# Minibinder design against a PilZ domain-containing protein

The target is a PilZ domain-containing protein from unclassified Candidatus Omnitrophota.

Target sequence: MGWSGFDQRSFPRVQAKCDIRILQSAGGIIRTKTENLGAGGVRVILEQELEKLSRVHLRVTLPGSSTSFHCDGRIVWTVRSTEPRLHQVAYDTGIEFLNLRPEDKDAILTFTENQTH

Starting binder: SPEDARIARRARRIRRRIRRKAREIFRAKQRGEPYNEDELFDLIEEYVELLQRFKSEELMRRHKRALVDILRKYEVDGVYKVLQ

The predicted pose of the binder on its target:
Amino acid sequence: MGWSGFDQRSFPRVQAKCDIRILQSAGGIIRTKTENLGAGGVRVILEQELEKLSRVHLRVTLPGSSTSFHCDGRIVWTVRSTEPRLHQVAYDTGIEFLNLRPEDKDAILTFTENQTH
Amino acid sequence: SPEDARIARRARRIRRRIRRKAREIFRAKQRGEPYNEDELFDLIEEYVELLQRFKSEELMRRHKRALVDILRKYEVDGVYKVLQ
Repeated sequence: MGWSGFDQRSFPRVQAKCDIRILQSAGGIIRTKTENLGAGGVRVILEQELEKLSRVHLRVTLPGSSTSFHCDGRIVWTVRSTEPRLHQVAYDTGIEFLNLRPEDKDAILTFTENQTH
Repeated sequence: SPEDARIARRARRIRRRIRRKAREIFRAKQRGEPYNEDELFDLIEEYVELLQRFKSEELMRRHKRALVDILRKYEVDGVYKVLQ
């Protein structure tokens, strides 16, 4: 196990399509689904580039839950890709959770445990 | 502009609802009582999307600051730091 300061993925990730809303500082809201989720953050594929290290506010709804959780997030990586057949640009984006509440972290851990045996 | 005046009136109505809900949740947290933040964040999202429609950037910024002031006062986690 590496030093925690360099490895933000100490928690398991699952390939889960969770509803997510991303509030940007300018007031724009992106509504999409995650590609994966763990207690440390999410991976999403976006139609716009979010600046690396910028802060956003996240609302995520775990499948089967009637409520959402929220926390701040920070963009940790973004990779531009172009699908030649679709003529569309996509931004594969990693967002880390900042200051996730303990109860929300526990809910994510329970969810990921139920998805992975 | 008349459009901006209509947006401002609707924004003030939504902001009053945000303030009431934020205060209710703030008090519940202080008393250790259960609370649900989904309605509050639905209203915040409605508000910030409405502000995008202002033609006047000055009015948009004024109304954004008014929201940030409420969220900071009632310690709504994180959101006001993103919007500042």

All structures and binding effects described here are predicted by computation rather than measured in a laboratory.

## Polar contacts with the target's loops

The first step is K64E, which replaces a binder lysine that hydrogen bonds to the backbone of target Ser25. The mutation is predicted to diminish binding. Glu64 finds no lasting partner, probably because a carboxylate cannot donate a hydrogen bond as lysine does. The starting sequence remains the working design.

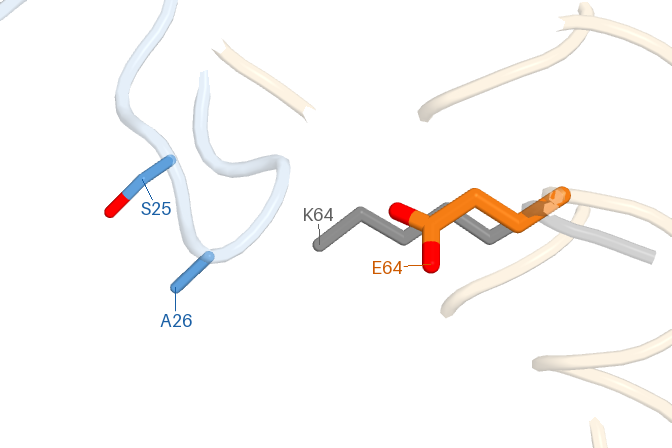
K64E beside target Ser25 and Ala26, with the old side chain in gray, the new one in orange and target residues in blue. Dashes in these pictures mark polar contacts in a single prediction; the text follows the consensus of the predictions, so the two can differ.

D38R changes a helix 2 aspartate that forms a salt bridge with target Arg59, rests against Thr67 and hydrogen bonds to the backbone and side chain of Ser68. It is computed to be strongly unfavorable. Arg38 only grazes target Arg59, suggesting that the charge reversal both introduces repulsion and dismantles a network suited to a short acid.

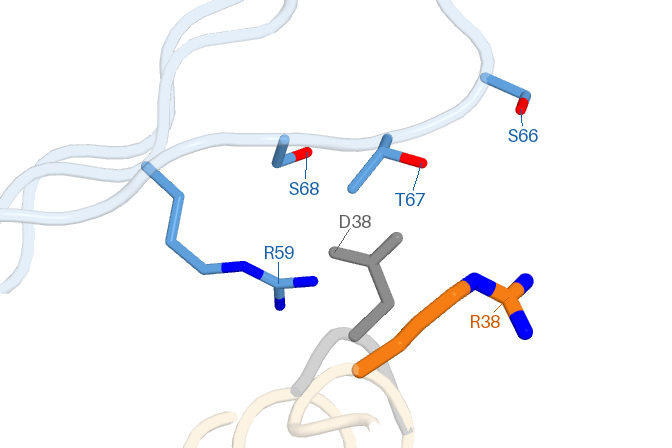
D38R with target Arg59, Ser66, Thr67 and Ser68.

## Around target His57 and His70

In Y35F+V79Y, the binder's Tyr35 starts out hydrogen bonded to target Arg101, and its Val79, in helix 4, lies against target His57. The pair is inferior by the score. Phe35 has no hydroxyl and loses its contact. Tyr79 reaches target Leu23 as well as His57, but binder Glu37 leaves target His70 and binder Phe41 leaves target His57. Either the missing hydroxyl or the added bulk could be responsible.

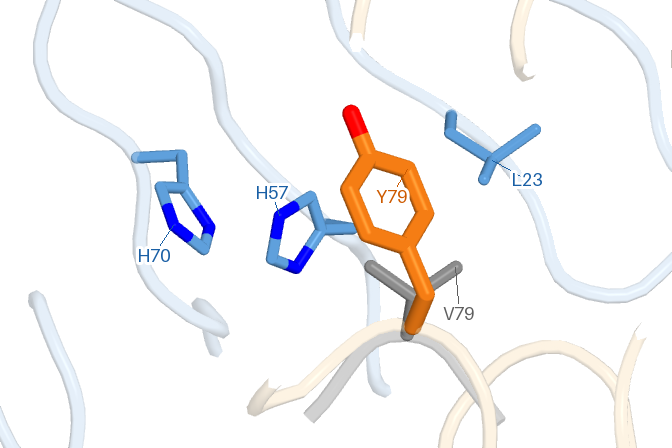
V79Y with target Leu23, His57 and His70.

V82F enlarges a helix 4 valine that sits against target Val56 and His57. Predicted binding diminishes. Phe82 touches target Ser25, Arg55 and Val56 but gives up His57, and binder Leu83 separates from target Leu23. The ring may be too large to sit where valine does.

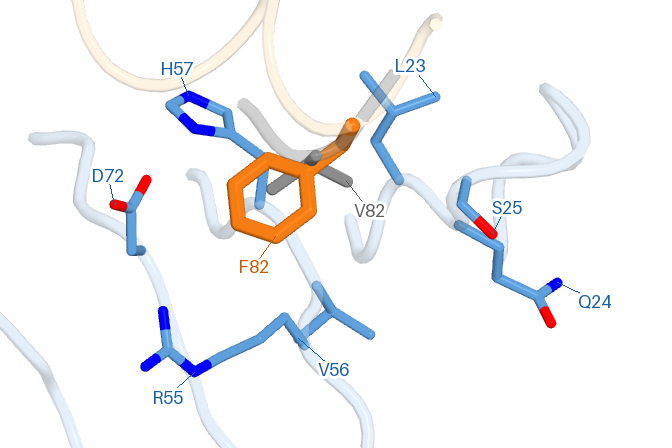
V82F among target Leu23, Ser25, Arg55, Val56 and His57.

The next step, E37W, replaces a helix 2 glutamate that touches and hydrogen bonds to target His70 while forming a salt bridge with Arg101. This is computed to be unfavorable. Trp37 keeps only the packing against target His70, which apparently does not make up for the polar interactions.

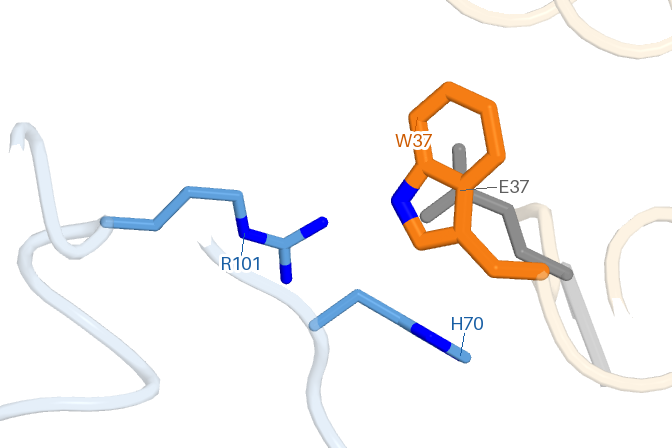
E37W with target His70 and Arg101.

V79Y+V82K replaces both binder valines that contact target His57, the second of which also meets Val56. By the score, the result is far inferior. Tyr79 again spans target Leu23 and His57, while Lys82 merely brushes Asp72. As in the earlier Tyr79 variant, binder Glu37 and Phe41 lose packing against target His70 and His57, respectively. This hints that tyrosine crowds the patch, although its effect is not isolated.

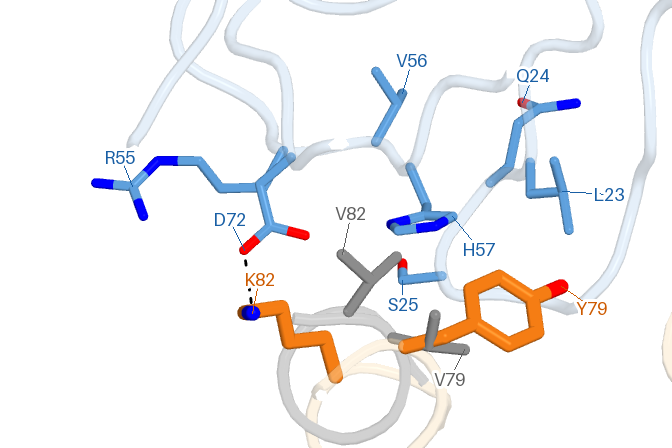
V79Y+V82K with target Leu23, Val56, His57 and Asp72.

F41M alters a helix 2 phenylalanine that lies across target His57, Arg59 and His70. The mutation is predicted to boost binding and enters the working design. Met41 retains target Arg59 and His70 but no longer touches His57. The contacts alone do not explain the gain, though a flexible side chain may fit here more easily than a rigid ring.

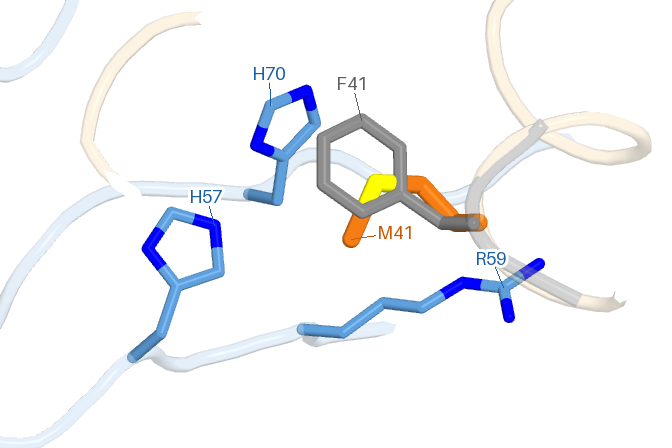
F41M with target His57, Arg59 and His70.

## The flanks near target Ile29 and Arg101

V48A shortens a helix 2 valine that leans on target Ile29. It is inferior by the score. Ala48 touches target Gly27 instead, and binder Gln52 gains contact with target Gly28. These contacts probably bury too little hydrophobic surface to replace valine's methyl groups.

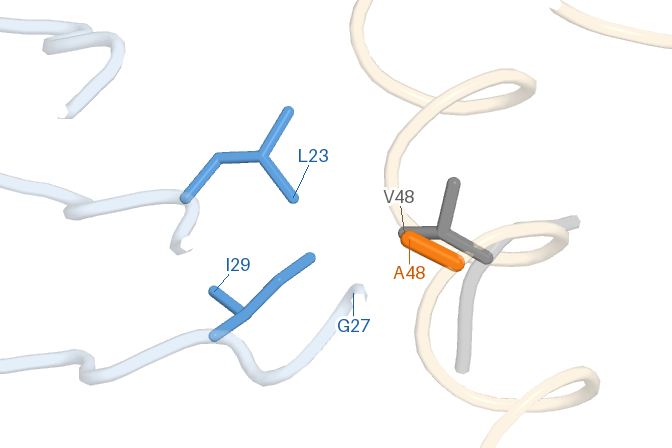
V48A with target Leu23, Gly27 and Ile29.

K29R+E57P+K81R spans three binder helices. Lys29 sits near the like-charged target Arg101, while Glu57 and Lys81 have no persistent target contacts. The combination is computed to be favorable, and all three mutations join F41M in the working design. Arg29 remains near the same positive charge and Pro57 makes no stable contact, but Arg81 forms a salt bridge with target Asp72. That bridge is a plausible explanation, although this step cannot separate the three effects.

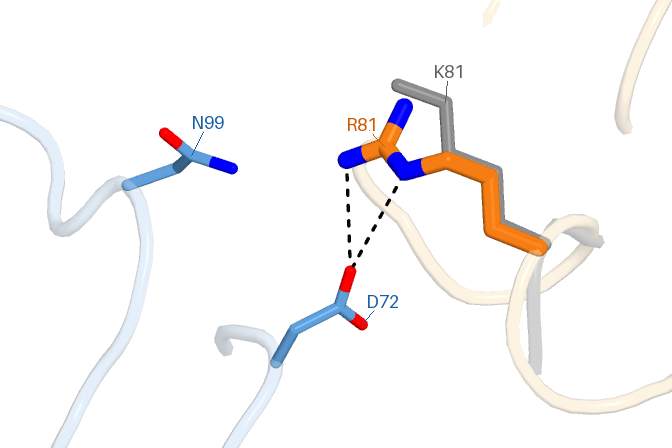
K81R with target Asp72 and Asn99.

E37R+K64Y changes the binder glutamate that engages target His70 and Arg101, along with the lysine bonded to the target's Ser25 backbone. Binding is predicted to diminish sharply. Arg37 rests on target His70 and Tyr64 on target Gly27, with neither keeping the original polar bonds. Binder Asp38 also shifts from target Thr67 and Ser68 toward His70. Repulsion between Arg37 and target Arg101 may add to these losses.

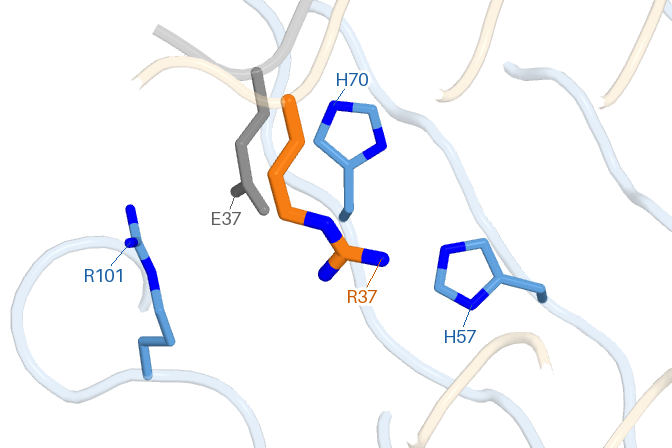
E37R with target His57, His70 and Arg101.

Q52Y+K64R acts on two binder residues that hydrogen bond to the target backbone: Gln52 at Ala26, where it also touches Gly27, and Lys64 at Ser25. The computed effect is unfavorable. Tyr52 bonds to and lies against both target Ala26 and Gly27, but Arg64 has no stable partner. Losing the Ser25 bond, as every replacement of Lys64 so far does, may outweigh the added contacts.

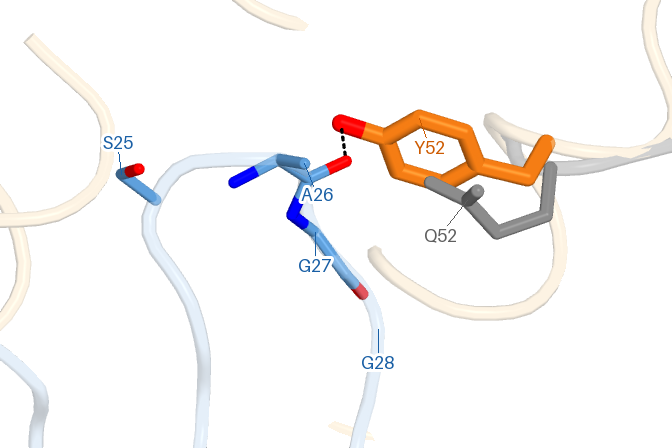
Q52Y with target Ser25, Ala26, Gly27 and Gly28.

V48A is now applied to the updated working design, where binder Val48 still contacts target Ile29. This time it is far inferior by the score. Ala48 touches both target Gly27 and Ile29, so simply reaching Ile29 seems insufficient. Reduced hydrophobic bulk fits both alanine results, but the contacts do not explain the larger penalty here.

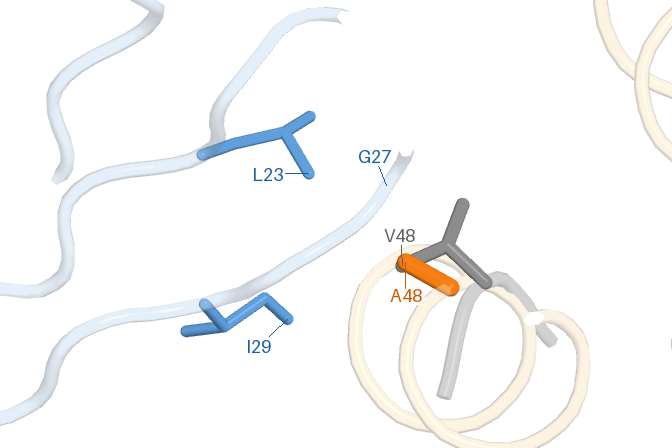
V48A in the updated design, with target Leu23, Gly27 and Ile29.

E37Q keeps the shape but removes the charge of the binder glutamate paired with target His70 and Arg101. It is predicted to diminish binding. Gln37 makes no salt bridge and only skims target His70. Binder Asp38 rearranges again, and binder Met41 loses target Arg59. Together with the tryptophan and arginine variants, this suggests that position 37 needs its negative charge.

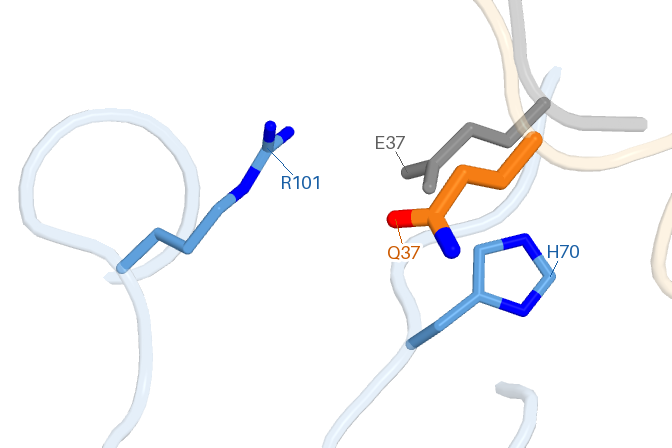
E37Q with target His70 and Arg101.

G78D+R81S replaces a binder loop glycine in glancing contact with target His57 and Asp72, plus the arginine that bridges to Asp72. The pair is computed to be unfavorable. Ser81 offers a hydrogen bond in place of the salt bridge, Asp78 brings a like charge near target Asp72, and binder Asp77 loses a salt bridge with target Arg101. Poorer charge pairing is a likely cause.

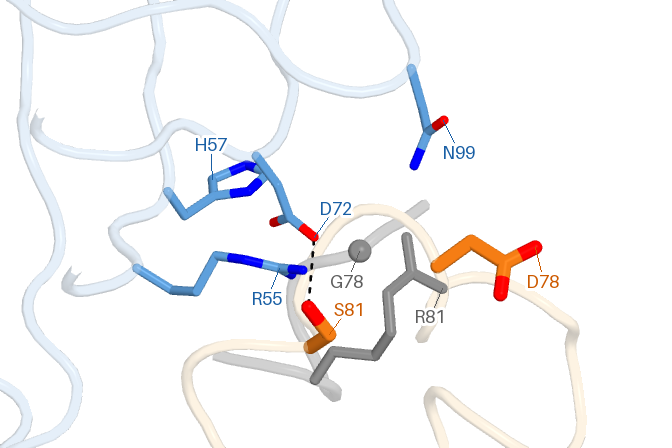
G78D+R81S with target Arg55, His57, Asp72 and Asn99.

## The strands bearing target Arg21, Arg31 and Arg59

D42E+E45Y+Q52V changes three positions along helix 2. Binder Asp42 and Glu45 each form salt bridges with target Arg21 and Arg59, Glu45 also touches target Ile29, and Gln52 engages target Ala26 and Gly27. The variant is far inferior by the score. It cannot be placed reliably on the target, so its contacts are unknown. Removing the charge at position 45 is one possible cause among the three mutations.

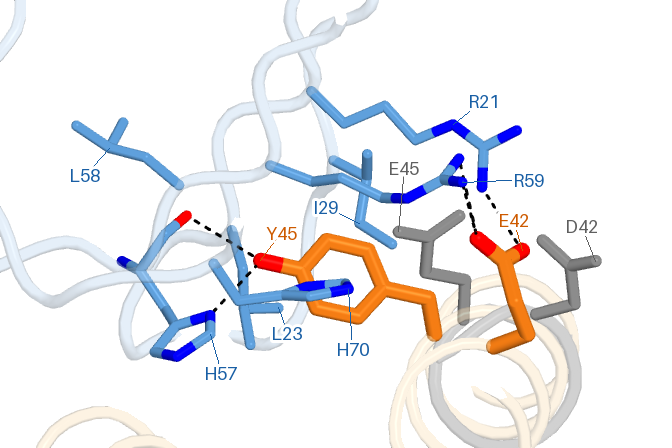
D42E+E45Y with target Arg21, Ile29, Arg59 and their neighbors.

In Y35W+E49P, binder Tyr35 begins with only marginal contact to target Arg101, while binder Glu49 lies against target Ile29 and forms a salt bridge with Arg31. Predicted binding diminishes greatly. Trp35 settles against target Arg101 and Pro49 still touches Ile29, but the Arg31 bridge disappears, as does the one from binder Asp77 to target Arg101. Proline, which lacks a backbone amide hydrogen, may also distort helix 2.

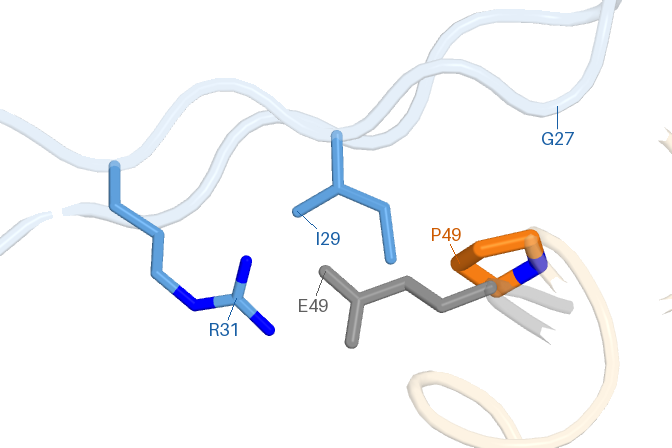
E49P with target Gly27, Ile29 and Arg31.

E49D+V82T shortens the binder glutamate that meets target Ile29 and Arg31, and replaces the valine against target Val56 and His57. The result is superior by the score, and both mutations are kept. Asp49 preserves the Arg31 salt bridge without touching Ile29, while Thr82 keeps valine's contacts and adds target Leu23. At target Arg21, binder Glu45 gains packing and binder Asp42 loses its salt bridge. Conserving charge at 49 and branched shape at 82 may allow a better fit, but neither mutation can be credited alone.

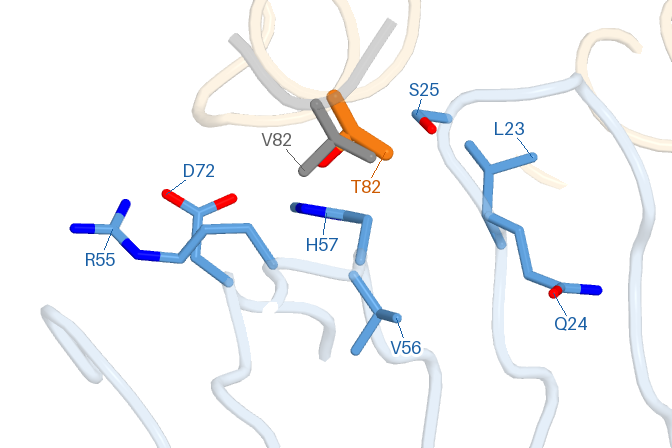
V82T with target Leu23, Val56, His57 and their neighbors.

## The whole interface

The best design overall carries K29R+F41M+E49D+E57P+K81R+V82T. It is far superior to the starting binder by the score, and its interface is predicted with confidence.

Final binder: SPEDARIARRARRIRRRIRRKAREIFRARQRGEPYNEDELMDLIEEYVDLLQRFKSPELMRRHKRALVDILRKYEVDGVYRTLQ

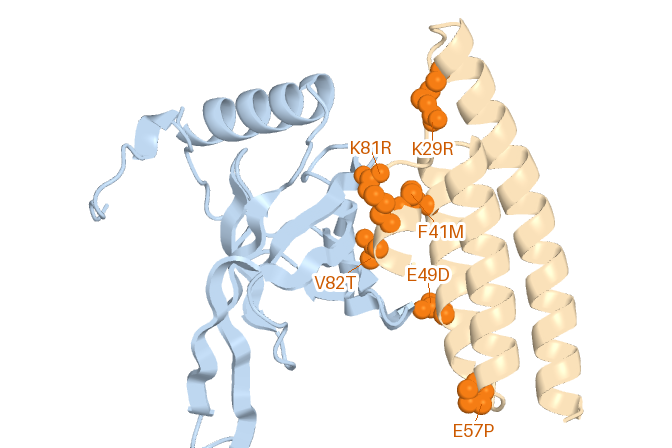
The final complex, with the target in pale blue, the binder in pale orange and side chains that differ from the start as orange spheres.

The predictions favor an acidic face on binder helix 2, matched to the target's arginines: Glu37 to Arg101, Asp38 and Asp42 to Arg59, Glu45 to Arg21 and Arg59, and Asp49 to Arg31. Binder Glu37 and Asp38 also hydrogen bond to target His70 and Ser68, respectively. Beyond that helix, the favored design pairs binder Asp77 with target Arg101, binder Arg81 with target Asp72, and binder Lys64 with the target's Ser25 backbone.

For packing, the predictions favor moderately sized binder side chains: flexible methionine at 41, valine at 48 and 79, and a small branched residue at 82, with Leu83 resting on target Leu23. They argue against neutralizing or reversing the interface acids, shrinking Val48 to alanine and placing phenylalanine at 82. Replacing Lys64 also fares poorly in every variant tried. Tyrosine at 79, lysine at 82 and proline at 49 call for caution as well, although that evidence comes only from combined mutations.